User: How does a small helical binder grip a surface where acidic side chains and exposed loop backbone lie beside aromatic and aliphatic patches? The target is a DUF3775 domain-containing protein from Thioalkalivibrio, and the minibinder has 87 residues.

Target: MLSINLDTVLWVVRATREFHAKEEVVFPDDSPDGNDGDWAMQILADHGSDLTLQELRIGLRGLEPGQQAELLALKWLGRGDYGSSEWEEAKREALENWSPEVMDRLIATPLISEYLLEALDILGIEHEE

Starting binder: SVEELVEKAIENIKRIIEYVAKLLIKDFKEAVERILKRLGNDPEKLLEFVERAKKNQIRMFERAVKRQIDRQIKKLKRQIEELEKSQ

A model of the two together, with the target as the first chain:
Amino acid sequence: MLSINLDTVLWVVRATREFHAKEEVVFPDDSPDGNDGDWAMQILADHGSDLTLQELRIGLRGLEPGQQAELLALKWLGRGDYGSSEWEEAKREALENWSPEVMDRLIATPLISEYLLEALDILGIEHEE
Amino acid sequence: SVEELVEKAIENIKRIIEYVAKLLIKDFKEAVERILKRLGNDPEKLLEFVERAKKNQIRMFERAVKRQIDRQIKKLKRQIEELEKSQ
């Protein structure tokens, strides 16, 4: 199932929920089809001094690349890019697409907490979130 | 005033509903682009994605909107309590 600790995943869920709940993060003046090229990185640049973001970046960068890739695969599973029968494929592809910037882009995804929770449900992993 | 706090919370809830819908559309477009690159012209796999996406979008909208509305109501309750204490 998961090599990353479940408590770590749930911490990411709670911390990203906290970060994205802030009004200045939630309501940037962006249209849905605006400049989406570096939108994720712009969110991080605009909020670089945010303590929740700093804690997230430190914690996630401390994970091994395989565990970071597993988080990316969980995002994809929860978003629906892969079905439950494709979990091993999702992990393999996430590792192949891993880069040092992947965790920052994951943190900047506004719905990341909900994708991670949906992924845990799909994998049949019990949690209280 | 309490009326002003309630009116702002209602306005925020309206913005949240629109925001979540826009986020889901943006994320879905990204997922489609990624899936088309990965699967190419595999119609069976693309149909599986479409069926999964239908169910997933409904669940995500409900989950995200419910959580954000609950947060707005909790915030409103705290703001009313603080206002009443300062009087």

Expert: It has to cover the nonpolar surface while giving partners to the polar groups it takes out of water. All structures and binding outcomes here come from computation, not experiment. Each step is compared with the working design, meaning the best so far, and its substitutions carry forward only if it does better.

User: What do L23G and R38V, both in helix 1, do?

Expert: The pair outperforms the start in silico and is kept. L23 rests against target W39, P110 and L111, whereas glycine only grazes F27 and P110. V38 gives up arginine's bonds to target E89 and the D81 backbone. These losses don't explain a gain, but binder N12 and Y19 now hydrogen-bond to target E23 and H20, so the helix may settle differently.

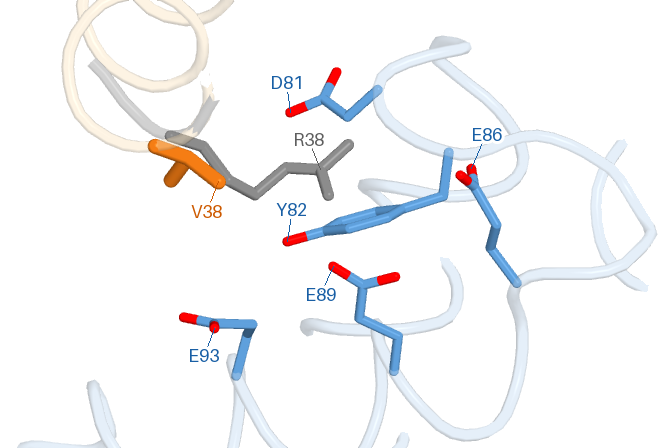
R38V near target D81, Y82, E89 and E93, with the old side chain gray, the new one orange and target residues blue. These views use one predicted model apiece and draw its polar contacts as dashes; the description keeps to bonds found in a majority of the models.

User: What about Y19A in helix 1 with Q68K in helix 2?

Expert: This variant is predicted to bind worse. Y19 hydrogen-bonds to target H20 and lies against V25, V26, F27 and P110, while alanine scarcely reaches F27. Position 68 is marginal with either side chain, so losing the ring is the likelier cause.

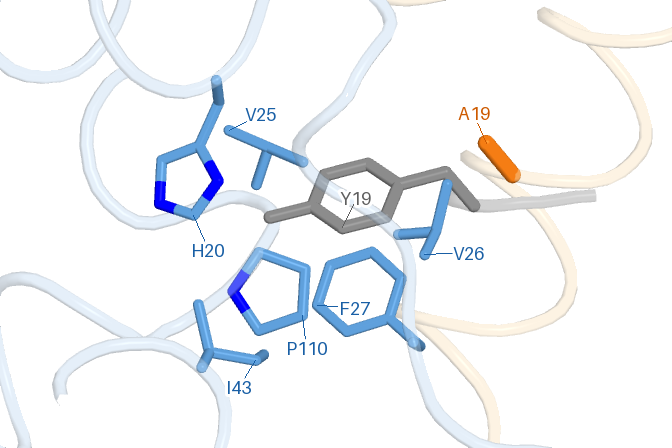
Y19A beside target H20, V25, V26, F27 and P110.

User: And K26F with R52T?

Expert: They underperform in silico. On helix 1, F26 still meets target F27 and W39 but loses lysine's salt bridges to D30 and D36. On helix 2, R52 hydrogen-bonds to the backbone of target G80, D81 and Y82, whereas the short threonine merely touches G80. Either loss could matter.

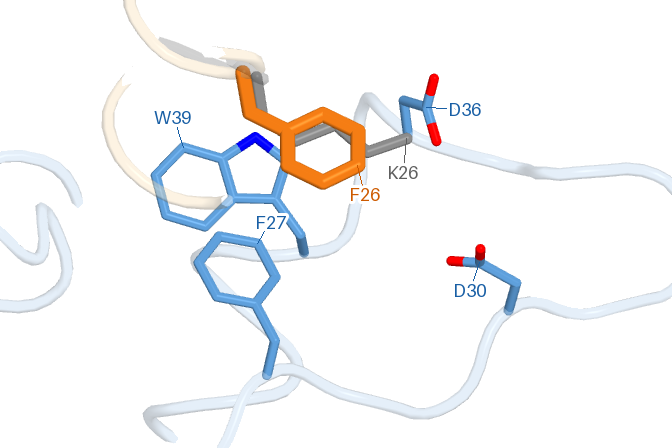
K26F with target F27, D30, D36 and W39.

User: How do R67W and R71Y fare in helix 2?

Expert: Predicted binding is about the same. W67 stays against target R17, removing a like-charge pairing but also a salt bridge to E114, and Y71 adds contact with target A21. Gains and losses may cancel.

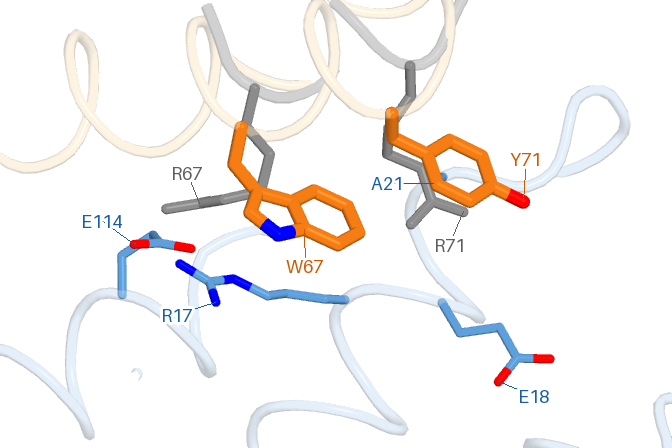
R67W and R71Y near target R17, A21 and E114.

User: What happens with D27Y and R67H?

Expert: The design is predicted to bind far worse. D27, in helix 1, pairs with target K75 and R79 and hydrogen-bonds to Y115. Tyrosine touches R79 and bonds to target D81, but offers those basic residues no charge. H67 falls out of contact. Since the previous step tolerates losing R67, I suspect the aspartate matters more.

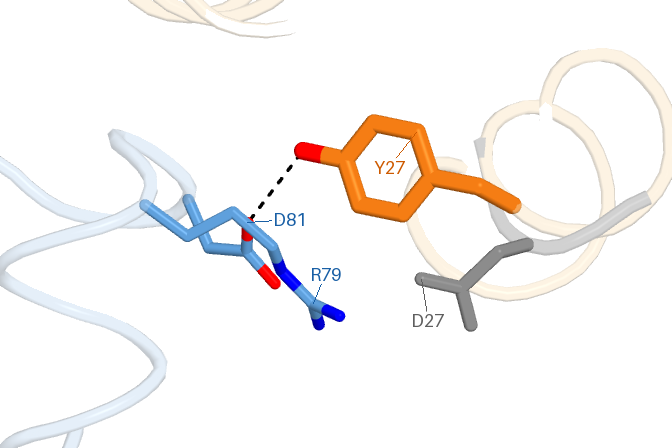
D27Y near target R79 and D81, with the old binder laid onto the new pose.

User: And I17V with Y19K, both in helix 1?

Expert: That combination underperforms in silico. Neither residue at 17 holds a target contact. K19 bonds to the backbone of target H20, K22 and V25, but loses tyrosine's contact with V26, F27 and P110. A slender, charged chain probably covers this nonpolar patch less well than a ring.

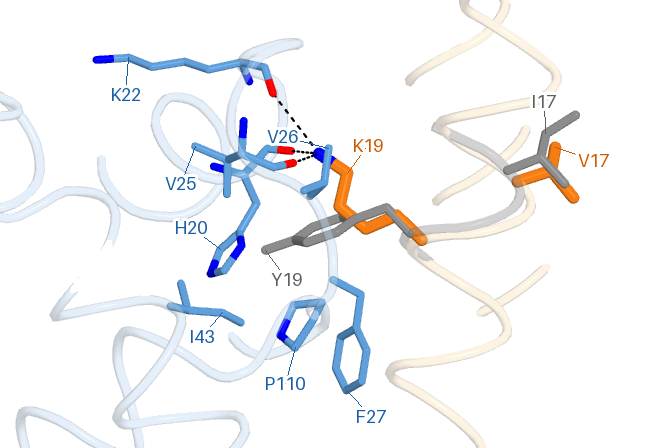
Y19K and I17V with target H20, K22, V25, V26, F27 and P110.

User: What do K29E and I35K change on that helix?

Expert: They leave predicted binding about level. E29 loses a salt bridge to target D36, while K35 stays against target D81 and adds a hydrogen bond to its backbone. Nearby salt bridges both form and break, which may even things out.

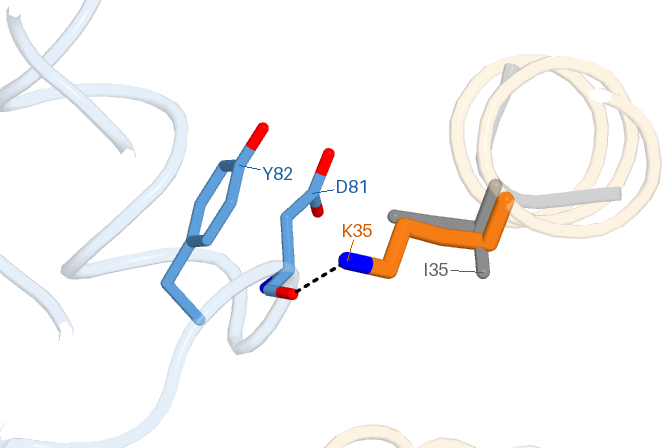
I35K beside target D81 and Y82.

User: How about L24Y and R34Y?

Expert: They underperform by a wide margin in silico. In the working design's helix 1, L24 sits on target L111, and R34 lies along target W76 and Y82 while pairing with D81. The variant cannot be placed reliably, so its contacts are unknown. Crowding at 24 and lost charge at 34 are both plausible causes.

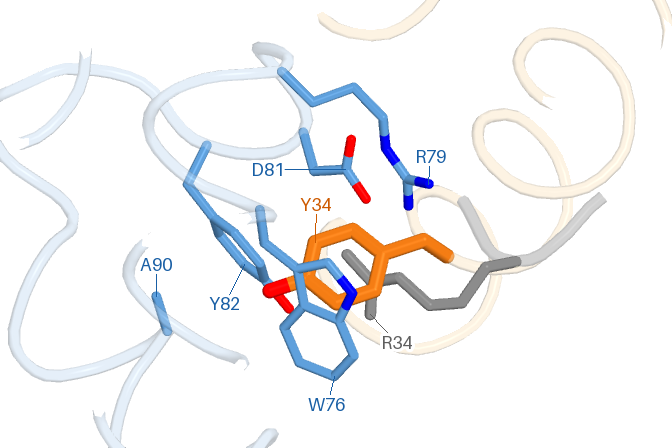
R34Y near target W76, R79, D81 and Y82, with the variant laid onto the earlier design's pose.

User: What comes of K26L with Q72R?

Expert: The variant is predicted to bind about as well. L26 keeps target F27 and W39 without lysine's salt bridges, and R72 in helix 2 reaches the backbone of target A21. Leucine makes the same contacts as the earlier phenylalanine, which points to R52T as the trouble in that step, though R72 could be compensating here.

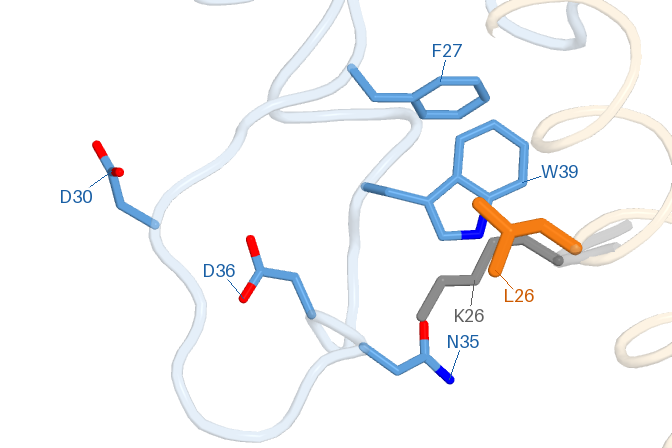
K26L among target F27, D30, D36 and W39.

User: And K29Y with R59K?

Expert: They roughly match the working design in silico. Y29 lets go of target D36, again suggesting that this salt bridge is dispensable. In helix 2, K59 preserves the charge pairing with target E118 and also lies against it.

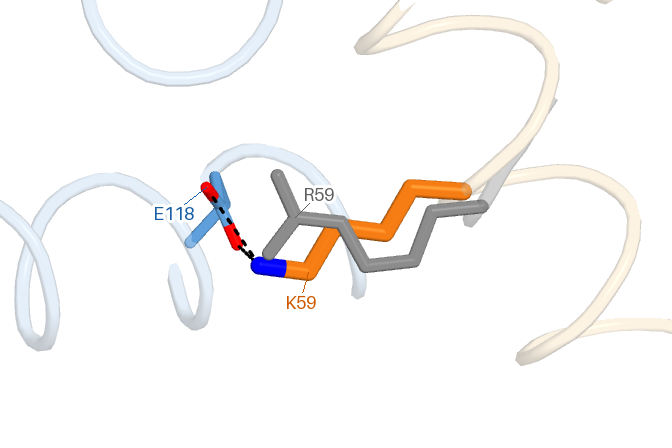
R59K beside target E118.

User: What if R59K comes with I16Y?

Expert: This pair is predicted to bind better, and both join the working design. I16 in helix 1 has no lasting contact, but the longer tyrosine reaches target A21. K59 meets target E118 as before. Because R59K brings no gain alongside K29Y, the added surface at 16 is the likelier contributor, although neither substitution appears alone.

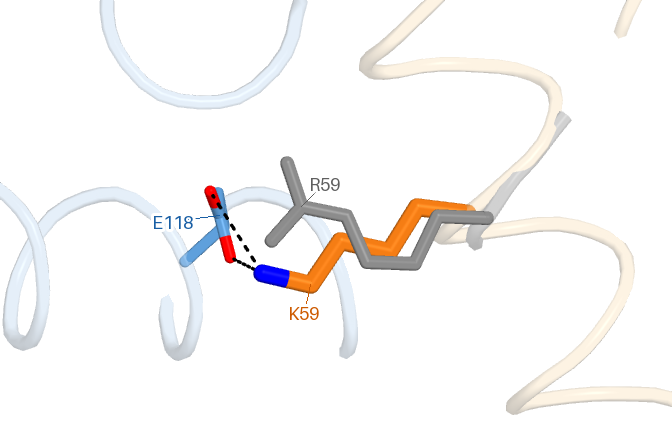
R59K and its target neighbour E118.

User: How do I35E and A64V do?

Expert: They underperform in silico. E35 puts a carboxylate next to target D81, where isoleucine is uncharged. V64 in helix 2 makes fuller contact than alanine with target L111 and E114. Repulsion at 35 would fit the tolerance of lysine there, but crowding by valine remains possible.

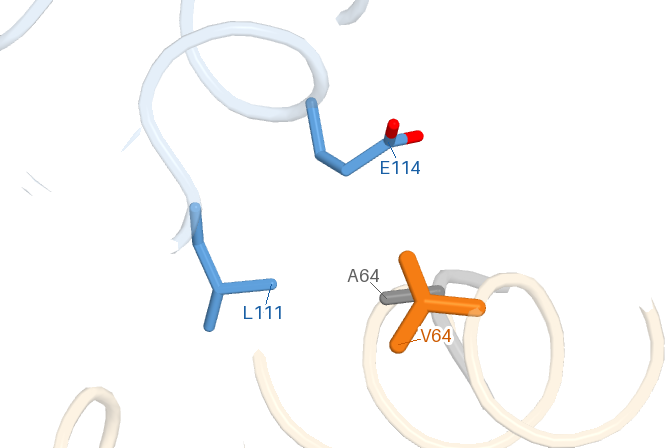
A64V against target L111 and E114.

User: What about Y19K together with V38R?

Expert: Predicted binding hardly changes. K19 again exchanges broad ring contact for backbone hydrogen bonds, while R38 forms salt bridges with target E89 and E93. These may offset the cost suggested by the earlier Y19K step, though the surrounding design also differs now.

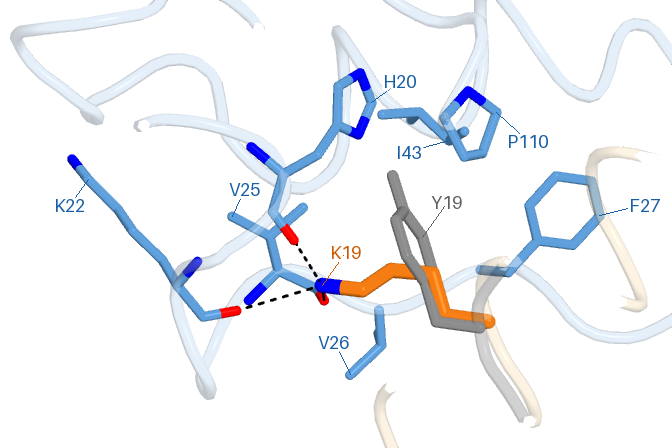
Y19K near target H20, K22, V25 and F27.

User: And F49A with M60A, in helix 2?

Expert: Together they outperform the working design in silico, so both carry forward. A49 largely withdraws from target G80 and D81, and A60 keeps target E114 and Y115 but leaves E118. Meanwhile binder D27 settles against target Y115, and binder E30 and N56 gain contact with target R79. Smaller side chains may let the helices seat more closely, though the credit cannot be divided.

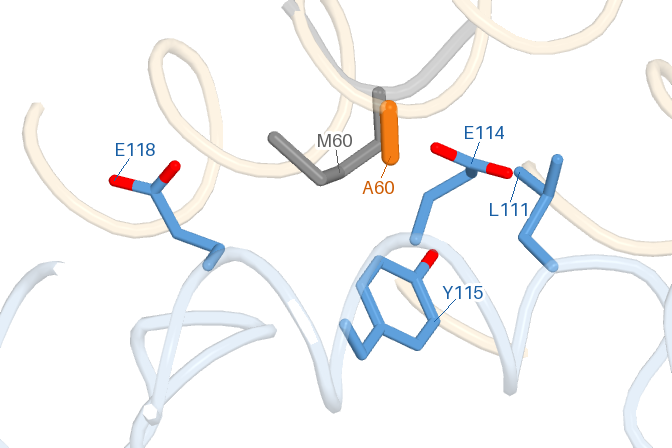
M60A with target L111, E114, Y115 and E118.

User: What is the effect of V20A and R67W?

Expert: The result is about even in silico. A20 in helix 1 retains little of valine's contact with target L111. W67 loses the salt bridge to target E114 but spans R17 and A21, perhaps making up the difference.

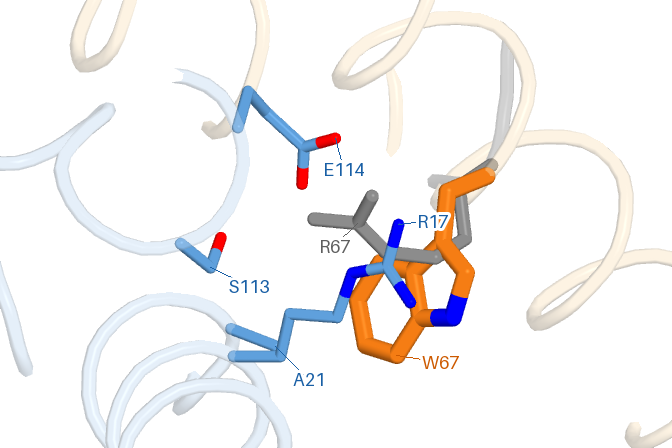
R67W near target R17, A21 and E114.

User: How about K26R with N56L?

Expert: They are predicted to bind much like the working design. R26 stays on target W39 and bonds to the D36 backbone in place of a salt bridge. In helix 2, L56 loses asparagine's hydrogen bond to the target G78 backbone but touches R79 and E118, apparently a fair exchange.

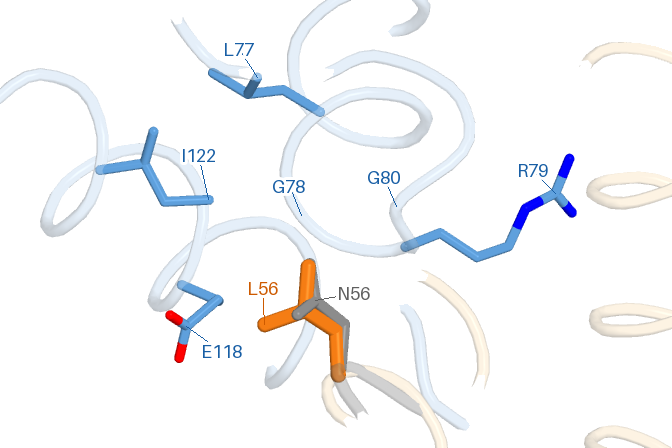
N56L beside target G78, R79, G80 and E118.

User: And Q68K with Q72H?

Expert: There is little difference in silico. K68 turns a glancing contact with target A21 into a backbone hydrogen bond, while position 72 has no stable partner before or after. This stretch of helix 2 seems peripheral.

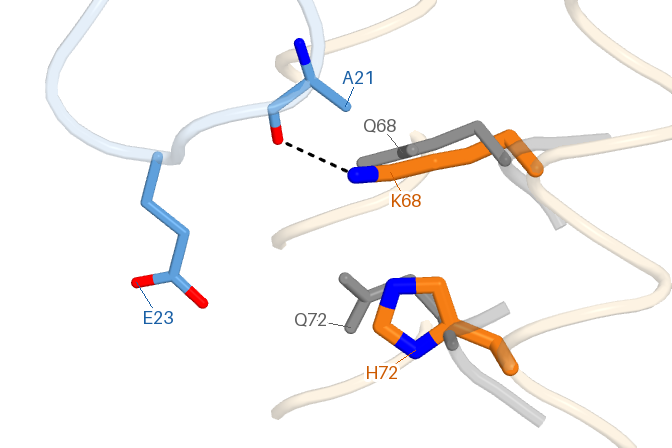
Q68K and Q72H near target A21 and E23.

User: What do K26R and V50I do?

Expert: Predicted binding holds steady. Arginine reproduces lysine's contact with target F27 and W39 and its salt bridge to D36. Position 50 in helix 2 stays off the interface, so the target meets nearly the same chemistry.

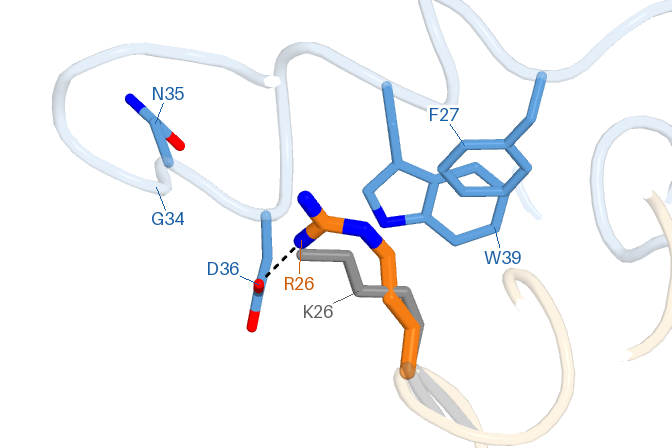
K26R with target F27, D36 and W39.

User: And V38R with Q57N?

Expert: The variant about ties the working design in silico. Where valine only brushes the target, R38 pairs with E86 and E89 and bonds to the D81 backbone. N57 in helix 2 keeps glutamine's bond to the target R79 backbone and gains one to Y115, while binder D27 loses its own to Y115. The extra salt bridges bring no evident net gain, perhaps because water competes for them.

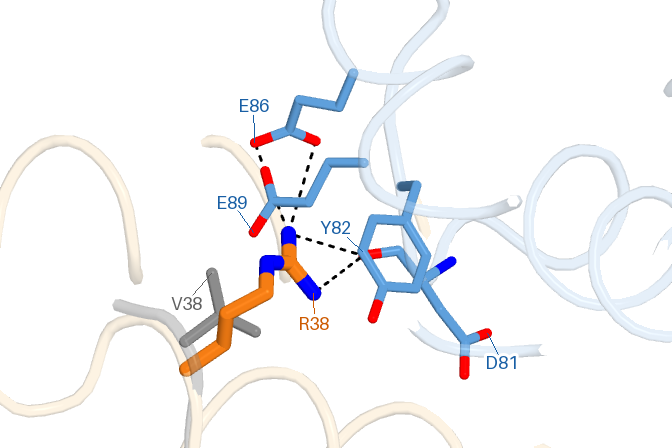
V38R near target D81, Y82, E86 and E89.

User: Which design comes out best overall?

Expert: The one carrying I16Y, L23G, R38V, F49A, R59K and M60A. It is predicted to bind far better than the start, with a confidently modelled interface.

Its sequence: SVEELVEKAIENIKRYIEYVAKGLIKDFKEAVERILKVLGNDPEKLLEAVERAKKNQIKAFERAVKRQIDRQIKKLKRQIEELEKSQ

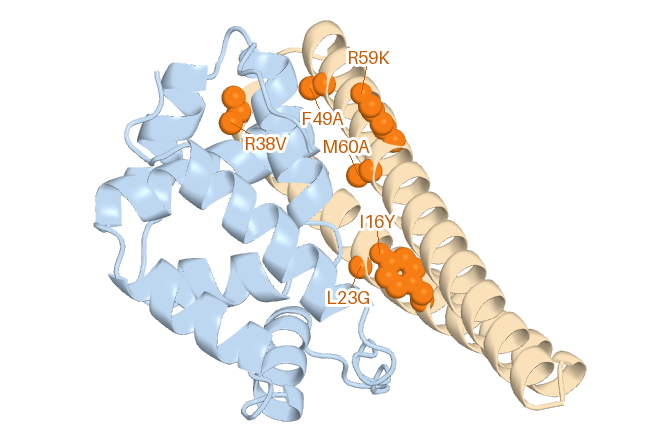
The whole final complex, with the target pale blue, the binder pale orange and side chains that differ from the start as orange spheres.

User: So what does this target want from a binder?

Expert: On helix 1, the predictions favor an aromatic ring at 19 that covers target V25, V26, F27 and P110 and hydrogen-bonds to H20, with Y16 nearby on target A21. They also favor a small acid at 27 facing target R79 and Y115, leucine at 24 on target L111, and arginine at 34 by target W76 and D81. On helix 2, they favor a long hydrogen-bond donor at 52 for the backbone of target G80 and D81. Positive charge at 59 faces target E118 throughout, and small residues at 23, 49 and 60 accompany better predicted binding. Since the substitutions come in pairs, these individual roles are inferences.

Binder positions 29, 38 and 72 appear permissive, as do 26 and 67 in most pairings, and extra salt bridges do not reliably help. The predictions argue against stripping the ring from 19 without compensation, shortening 52, combining an acid at 35 with more bulk at 64, and above all the variants that put tyrosine at 27 or at both 24 and 34.